# Substitutions in a nanobody against an Odoribacter adhesin domain

A surface that mixes exposed hydrocarbon with charges of both signs poses a difficult chemical problem: a binder must cover the greasy parts without stranding a charge away from water. This site, on the auto-transporter adhesin head GIN domain-containing protein of Odoribacter splanchnicus, was such a surface. Its strands displayed tryptophan, leucine and tyrosine among aspartates and lysines, and a loop contributed an arginine.

Target sequence, possibly one domain of the protein: MKTILLILTLIITNEVYSQTFKVSDLKIYGLSDEETQKKKKDGLGAKIELIFYEKSVKVIIYEQNGEIDDEVVLDQDDKNKNRYVNIQKDARSTLKIELTLNTIINYIHSATLSTSWKKVDSYGRSYKEGSIDITLKRD

Starting nanobody: QVQLQESGGGLVQAGGSLRLSCAASGSISSYGNVGWYRQAPGKQREFVAISDGPDPDLAGSVKGRFTISRDNAKNTVYLQMNSLEPEDTAVYYCNVFDPPKRYWGQGTQVTVSA

Co-folded model of the target and the binder:
């Protein structure tokens, strides 16, 4: 009885590691000055939670009221274990989300969350592109 | 957060017409990339139409038959499909790309019988 329950518990539960960060800086390209200032004002100090799985991370971005603003799962890079990426492409656009960890002896000191996009016209020419680079620091 | 709901799909005979609607729960901004995509069984999802950007466009296979439009006051994007052919049979998805976020609808089935 005890052994079977312990085995089932071990099989069902995955190791999950969670850390909470605050947005300490934003570098924004490809938006108007008004949009840039609004995103910096709303984004600075925002809570971000990283939930690590064996080969992926879930990124959760919170609003000030505690509700989830956005969440996305990024896959660990095969060659750089501190890098996680999600690339979404369609016929006219690319959205890339990248998390890069800054670690010291298995301790995550800070991180960069980069979102970049590109939109193309019918001739394949870029008509809108930009990025938001967010610096995450421990809370 | 934007949620998208497609409607207007169904069964139609070849040569017929359908109008697909995509209603958004939230503001579709003027900055969003709004369009329609489709996926037939066993095929990759393919571009159909885009109503945002410097030159609104349609896939070559649907030019002259399909029209895309949007009504920002109603938060709705439309795909008018005329002169339907059996090869137009697919699940049709609307998409909104308002960077840094992308939203997909759940799809609506269009079946064109010979």
């Amino acid at each position: 009885m005890k052994t079977i329950l312990l085995i089932l518990t071990l099989i069902i539960t995955n190791e999950v590691y969670s850390q909470t960060f605050k947005v300490s800086d934003l570098k924004i390209y490809g938006l108007s000055d008004e949009e840039t200032q609004k995103k910096k004002k709303d984004g600075l100090g925002a809570k971000i939670e990283l939930i690590f799985y064996e080969k992926s991370v879930k990124v959760i971005i919170y609003e000030q009221n505690g509700e989830i603003d956005d969440e996305v799962v990024l896959d660990q890079d095969d060659k750089n274990k501190n890098r996680y990426v999600n690339i979404q492409k369609d016929a006219r656009s690319t959205l890339k989300i990248e998390l890069t960890l800054n670690t010291i002896i298995n301790y995550i000191h800070s991180a960069t969350l980069s979102t970049s996009w590109k939109k193309v016209d019918s001739y394949g020419r870029s008509y809108k592109e930009g990025s938001i680079d967010i610096t995450l620091k421990r809370d | 957060q934007v949620q998208l709901q497609e409607s207007g799909g169904g069964l139609v005979q070849a040569g017929g017409s359908l109008r697909l609607s995509c209603a958004a729960s939230g503001s579709i901004s003027s900055y969003g990339n709004v369009g329609w995509y489709r996926q037939a069984p066993g095929k990759q999802r393919e571009f159909v139409a885009i109503s945002d950007g410097p030159d609104p466009d349609l896939a070559g296979s649907v030019k002259g038959r399909f029209t895309i439009s949007r009504d920002n006051a109603k938060n709705t994007v439309y795909l008018q499909m005329n002169s339907l052919e059996p090869e137009d049979t697919a699940v049709y998805y609307c998409n909104v790309f308002d960077p840094p976020k992308r939203y997909w609808g759940q799809g609506t089935q269009v079946t064109v019988s010979a």

Numbering is sequential along each chain, with no antibody scheme applied. All structures and binding outcomes here were computed, and none was measured.

Initially, the binder's CDR3 laid F97, P99 and P100 across a target patch that included L95, W117 and I132, while its K101 and R102 paired with target D69 and D90. Framework residues met the target's D90–R92 stretch, and CDR2 reached target S122 and Y127. Each variant was built on the best design so far, and all substitutions were in the binder.

## D57W

Judged against the starting design, D57W diminished predicted binding. This CDR2 aspartate had only grazed target R92, and the tryptophan variant had no reliable docking arrangement. A bulky, neutral ring may have suited the arginine's surroundings less well than a small acid. D57 was retained.

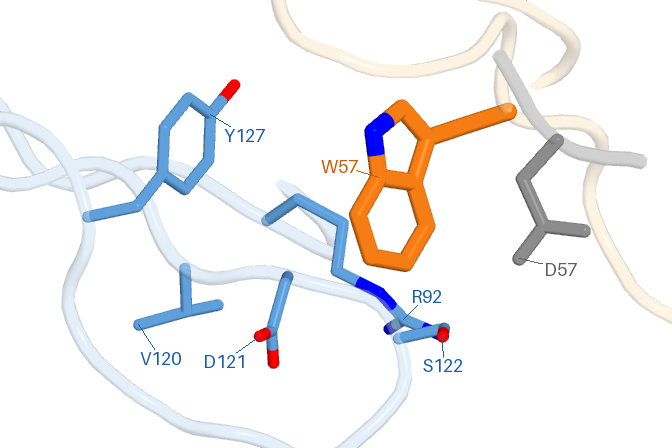
D57W near target R92, S122 and Y127, with the old side chain gray, the new one orange and target residues blue. Only one of the repeated predictions is pictured each time, with dashes for its possible hydrogen bonds; the text counts only contacts that most of the models share.

## F97Y and R102Y

F97Y with R102Y likely meant much worse binding. In CDR3, F97 had rested against target S93, L95, W117 and K119, while R102 had formed a salt bridge with target D90 and a hydrogen bond to S93. The variant could not be placed with confidence. Burying a hydroxyl can be costly, but either tyrosine could have been responsible, and both were discarded.

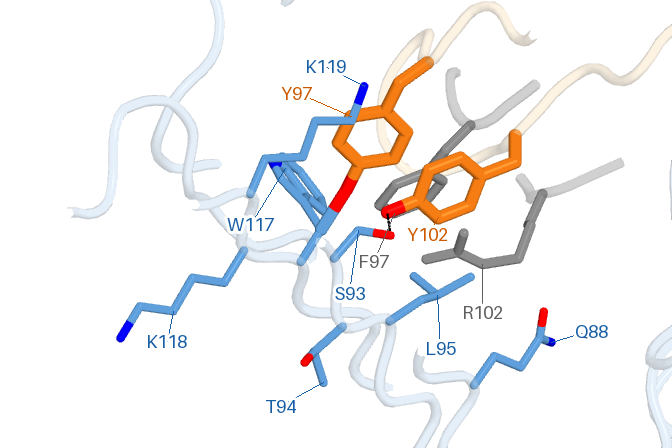
F97Y and R102Y among target Q88, S93, L95, W117 and K119.

## P54A

P54A left predicted binding about the same. The CDR2 proline had leaned on target Y127, whereas alanine made no consistent contact. That small contact apparently contributed little, and the starting design stayed in place.

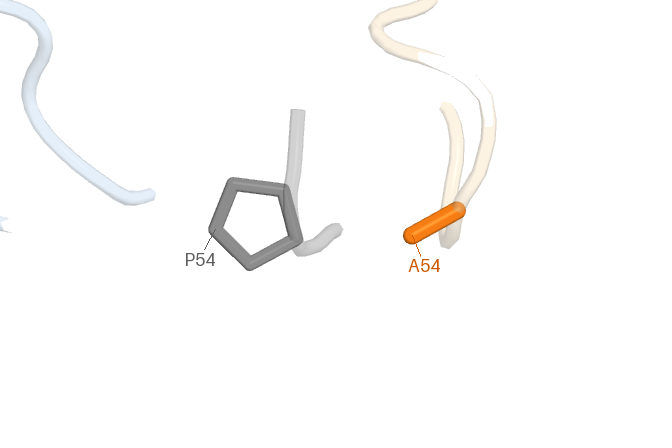
P54A, with the old binder overlaid on the new pose and no target residue near enough to draw.

## G53A and F97K

Versus the best design so far, G53A with F97K was predicted to bind far worse. G53 in CDR2 had merely brushed target Y127, while F97 had covered target L95 and W117. No dependable pose emerged. A lysine on that greasy patch, beside target K119, was a plausible cause, although the pair did not separate the effects. Neither was kept.

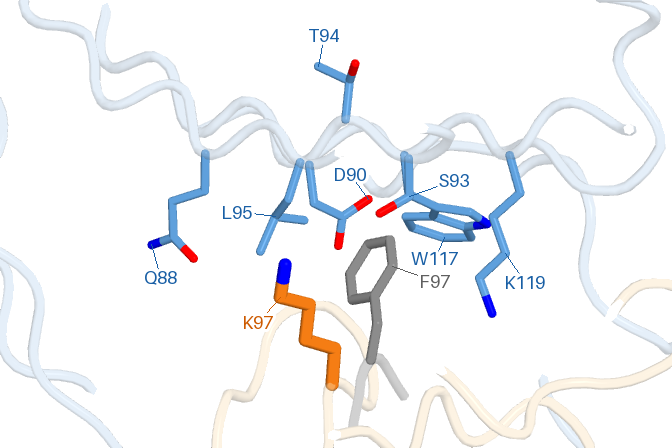
F97K beside target L95, W117 and K119.

## K101R

With K101R, the modelled complex seemed about as tightly bound. The CDR3 lysine had paired with target D69 and lain against D70; arginine formed salt bridges with both, and binder Y31 gained a contact with target S32. Either positive side chain appeared to serve this acidic spot, so lysine remained.

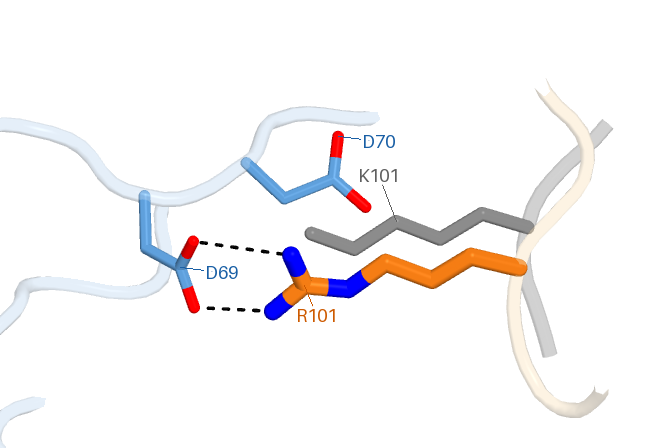
K101R beside target D69 and D70.

## D57H and K101I

D57H and K101I together greatly weakened predicted binding. The pair removed an acid near target R92 and the positive charge that had met target D69, leaving the binder's placement uncertain. Lost charge complementarity at either position could have contributed. Both were dropped.

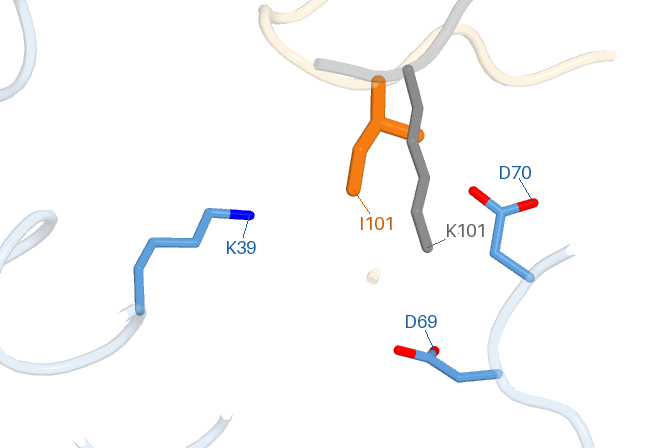
K101I near target K39, D69 and D70.

## D55L and F97V

Against the best design so far, D55L with F97V reduced expected binding. D55 in CDR2 had hydrogen-bonded to target S122, which a leucine side chain cannot do, and valine offered less surface than F97 for covering target L95 and W117. With no trustworthy pose, the two costs could not be distinguished, and the pair was set aside.

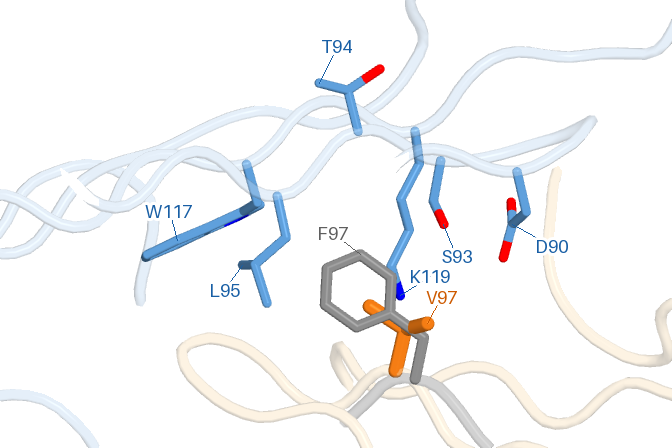
F97V near target S93, L95, W117 and K119.

## G53E and R102F

G53E with R102F likely gave better binding. Like the glycine before it, E53 only skimmed target Y127. F102 gave up arginine's salt bridge and hydrogen bond but settled against target Q88, K89, D90, S93 and L95.

Elsewhere, binder Y37 gained a hydrogen bond to the backbone of target A91, binder D52 paired with target R92, and binder N95 hydrogen-bonded to target D90. Binder K101 lost its bridge to target D69, though it now paired with D70. Broad ring packing, with another polar partner for D90, may have outweighed the losses, but neither substitution could be credited alone. Both were carried forward.

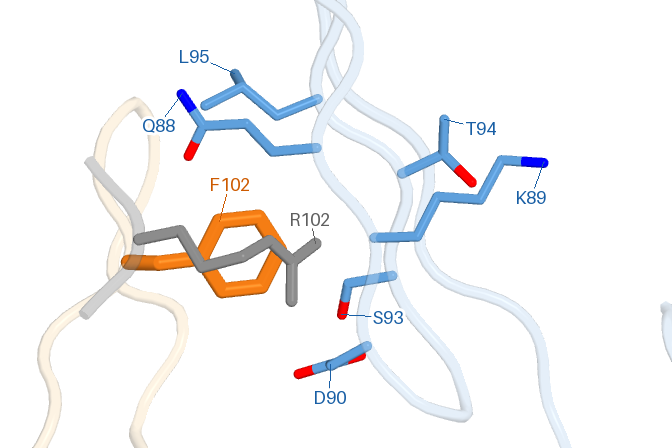
R102F among target Q88, K89, D90, S93 and L95.

## F97K

In this updated binder, F97K alone sharply reduced predicted binding. Phenylalanine had still covered target S93, L95, W117 and K119, and lysine yielded no credible pose. The substitution was therefore damaging by itself, probably because it replaced a well-seated ring with a charge. F97 stayed.

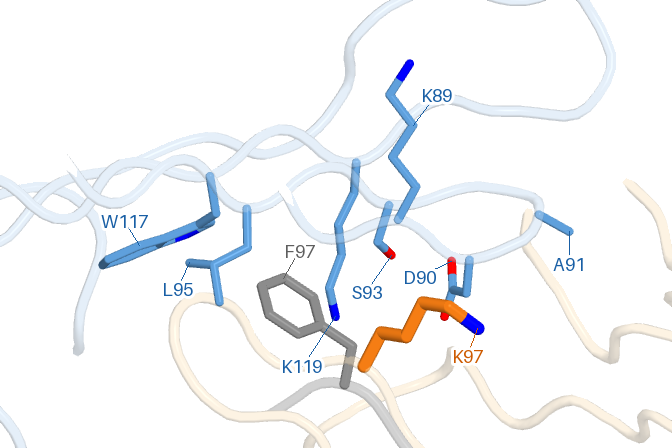
F97K near target L95, W117 and K119, with the variant overlaid on the earlier design's pose.

## P99L and K101S

P99L with K101S was predicted to bind far worse than the best design so far. P99 in CDR3 had rested on target W117, and K101 had paired with target D70. The variant lacked a reliable pose. Losing proline's backbone constraint, lysine's charge or both could explain the result, and neither change was adopted.

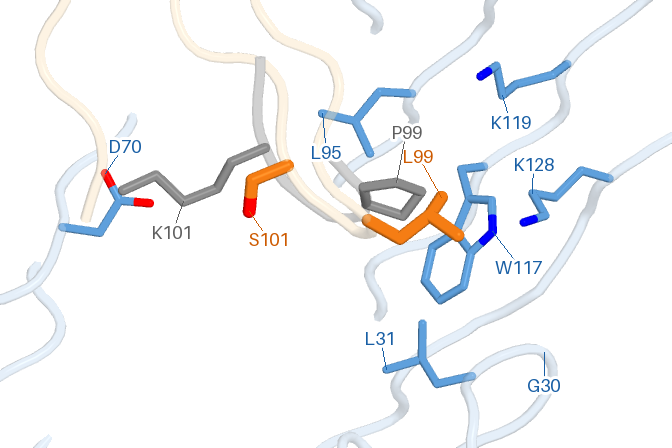
P99L and K101S near target L31, D70, W117 and K119.

## P100A

With P100A, the modelled complex seemed more loosely bound. The CDR3 proline had nestled against target T115, W117 and I132; alanine only brushed these and L95. New contacts from binder Y31, N33 and P99, to target K128, K119 and L31 respectively, did not compensate. Proline probably supplied both a close fit and loop rigidity, and it was retained.

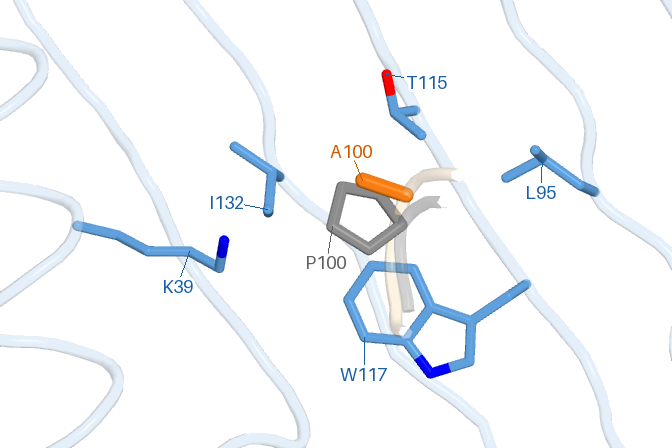
P100A beside target L95, T115, W117 and I132.

## I50L

I50L in CDR2 weakened predicted binding. Isoleucine had lain against target R92, whereas leucine held no lasting contact, although binder N33 gained a hydrogen bond to target K119. Because the two side chains are isomers, the position of the branch probably mattered. I50 remained.

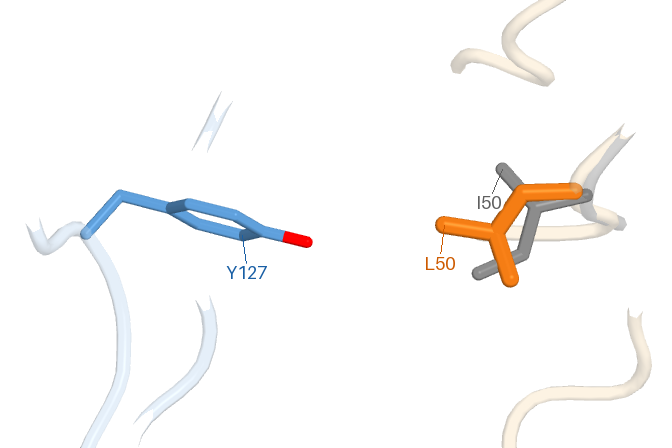
I50L near target Y127, with the old binder overlaid on the new pose.

## K101Y

Compared with the best design so far, K101Y greatly diminished computed binding. Lysine's packing and salt bridge with target D70 gave way to glancing contacts with K39 and D70. Together with the tolerated arginine, this suggested that the position needed positive charge. Lysine was kept.

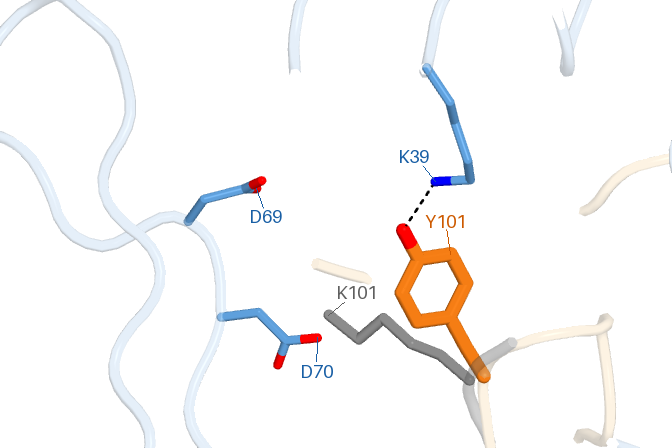
K101Y near target K39, D69 and D70.

## P54I

P54I likely meant better binding. By this stage the proline had no steady target contact, whereas isoleucine packed against target Y127. Binder N33 gained hydrogen bonds to target S93 and K119, and binder I50 reached target A91. Meanwhile, binder D55 and N95 lost their hydrogen bonds to target S122 and D90, and binder F102 left target S93.

The larger hydrophobic side chain may have reached a surface that alanine had missed in the earlier background, though the wider rearrangement could also have helped. P54I was carried forward.

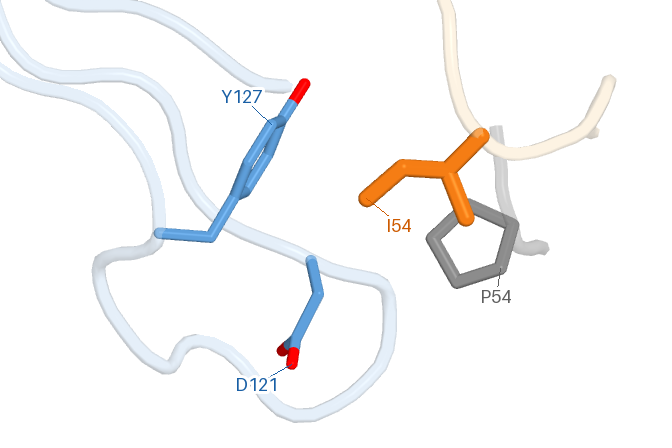
P54I beside target D121 and Y127.

## Y31L

In this binder, Y31L scarcely altered predicted binding. The CDR1 tyrosine had made a backbone hydrogen bond to target K119, while leucine made no persistent contact. Binder P99 gained packing on target K119, and binder E53 lost packing on target Y127. The aromatic ring appeared dispensable, but with no gain, Y31 stayed.

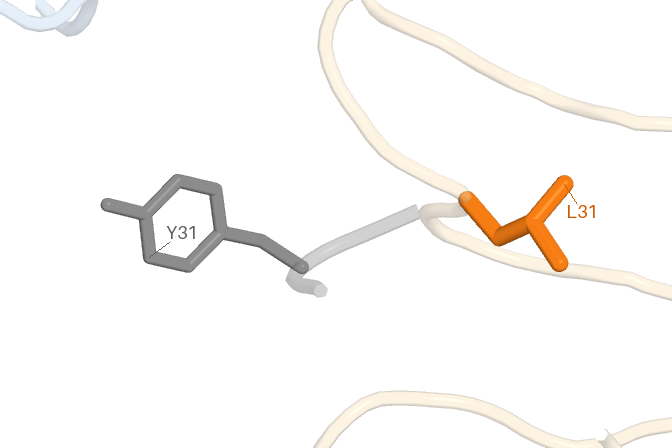
Y31L, with the old binder overlaid on the new pose and no target residue within drawing range.

## D52T

Versus the best design so far, D52T was predicted to bind better. The CDR2 aspartate had packed and formed a salt bridge with target R92, and had hydrogen-bonded to target Y127. Threonine kept only the packing. Binder E53 also lost a salt bridge to target K128, and binder D55 lost a backbone hydrogen bond to target R92.

These losses did not explain the improvement. One possibility was less crowding of negative charge in a loop that also held E53, D55 and D57. D52T was carried forward.

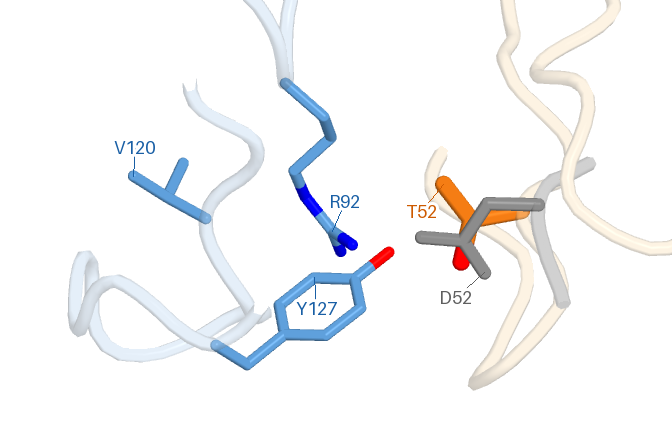
D52T near target R92, V120 and Y127.

## N33R and P100L

With N33R and P100L, the modelled complex seemed far more loosely bound. N33 in CDR1 had hydrogen-bonded to target D90, S93 and K119, and P100 had fitted against target K39, W117 and I132. No convincing pose remained. Arginine may have overfilled a compact polar junction, or leucine may have disturbed CDR3. Both were rejected.

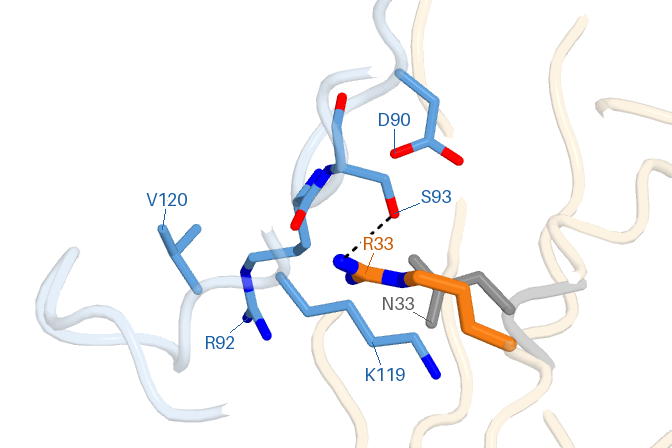
N33R among target D90, R92, S93 and K119.

## What this target wants from a binder

The best design overall combined G53E, R102F, P54I and D52T. It had a confidently modelled interface and was predicted to bind far better than the start.

Final nanobody: QVQLQESGGGLVQAGGSLRLSCAASGSISSYGNVGWYRQAPGKQREFVAISTEIDPDLAGSVKGRFTISRDNAKNTVYLQMNSLEPEDTAVYYCNVFDPPKFYWGQGTQVTVSA

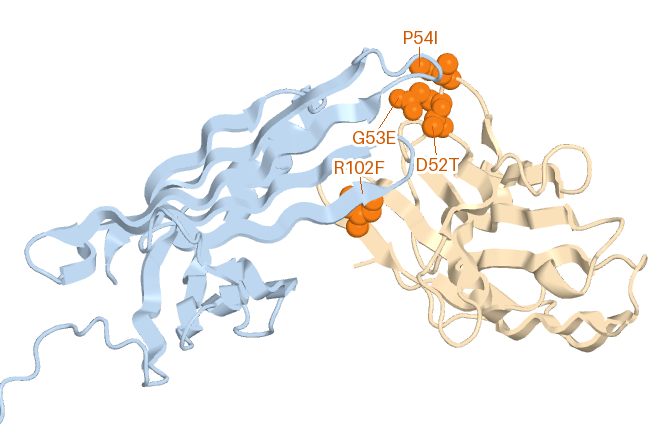
The final complex, with the target pale blue, the binder pale orange and side chains that differ from the start as orange spheres.

The predictions favored a closely fitting, nonpolar CDR3 surface. Binder F97, P99 and P100 covered the patch around target W117, and F102, introduced together with E53, extended that coverage across target Q88–D90 and L95. At the edge, they favored lysine or arginine at binder position 101, facing the target's D69 and D70.

In CDR2, the favored side chains were isoleucine at 50 and threonine at 52 against target R92, and isoleucine at 54 against target Y127. Acids supplied the surrounding salt bridges, with binder E53 meeting target K119, and binder D55 and D57 meeting target R92. The small, polar N33 in CDR1 linked target D90, S93 and K119, while framework Y37 and F47 supported the contact around target A91.

The predictions argued against lysine at binder position 97, alanine at 100, loss of charge at 101, leucine at 50 and tryptophan at 57. They also cautioned against treating every salt bridge as essential, since those at binder positions 52 and 102 were both given up in variants expected to bind better.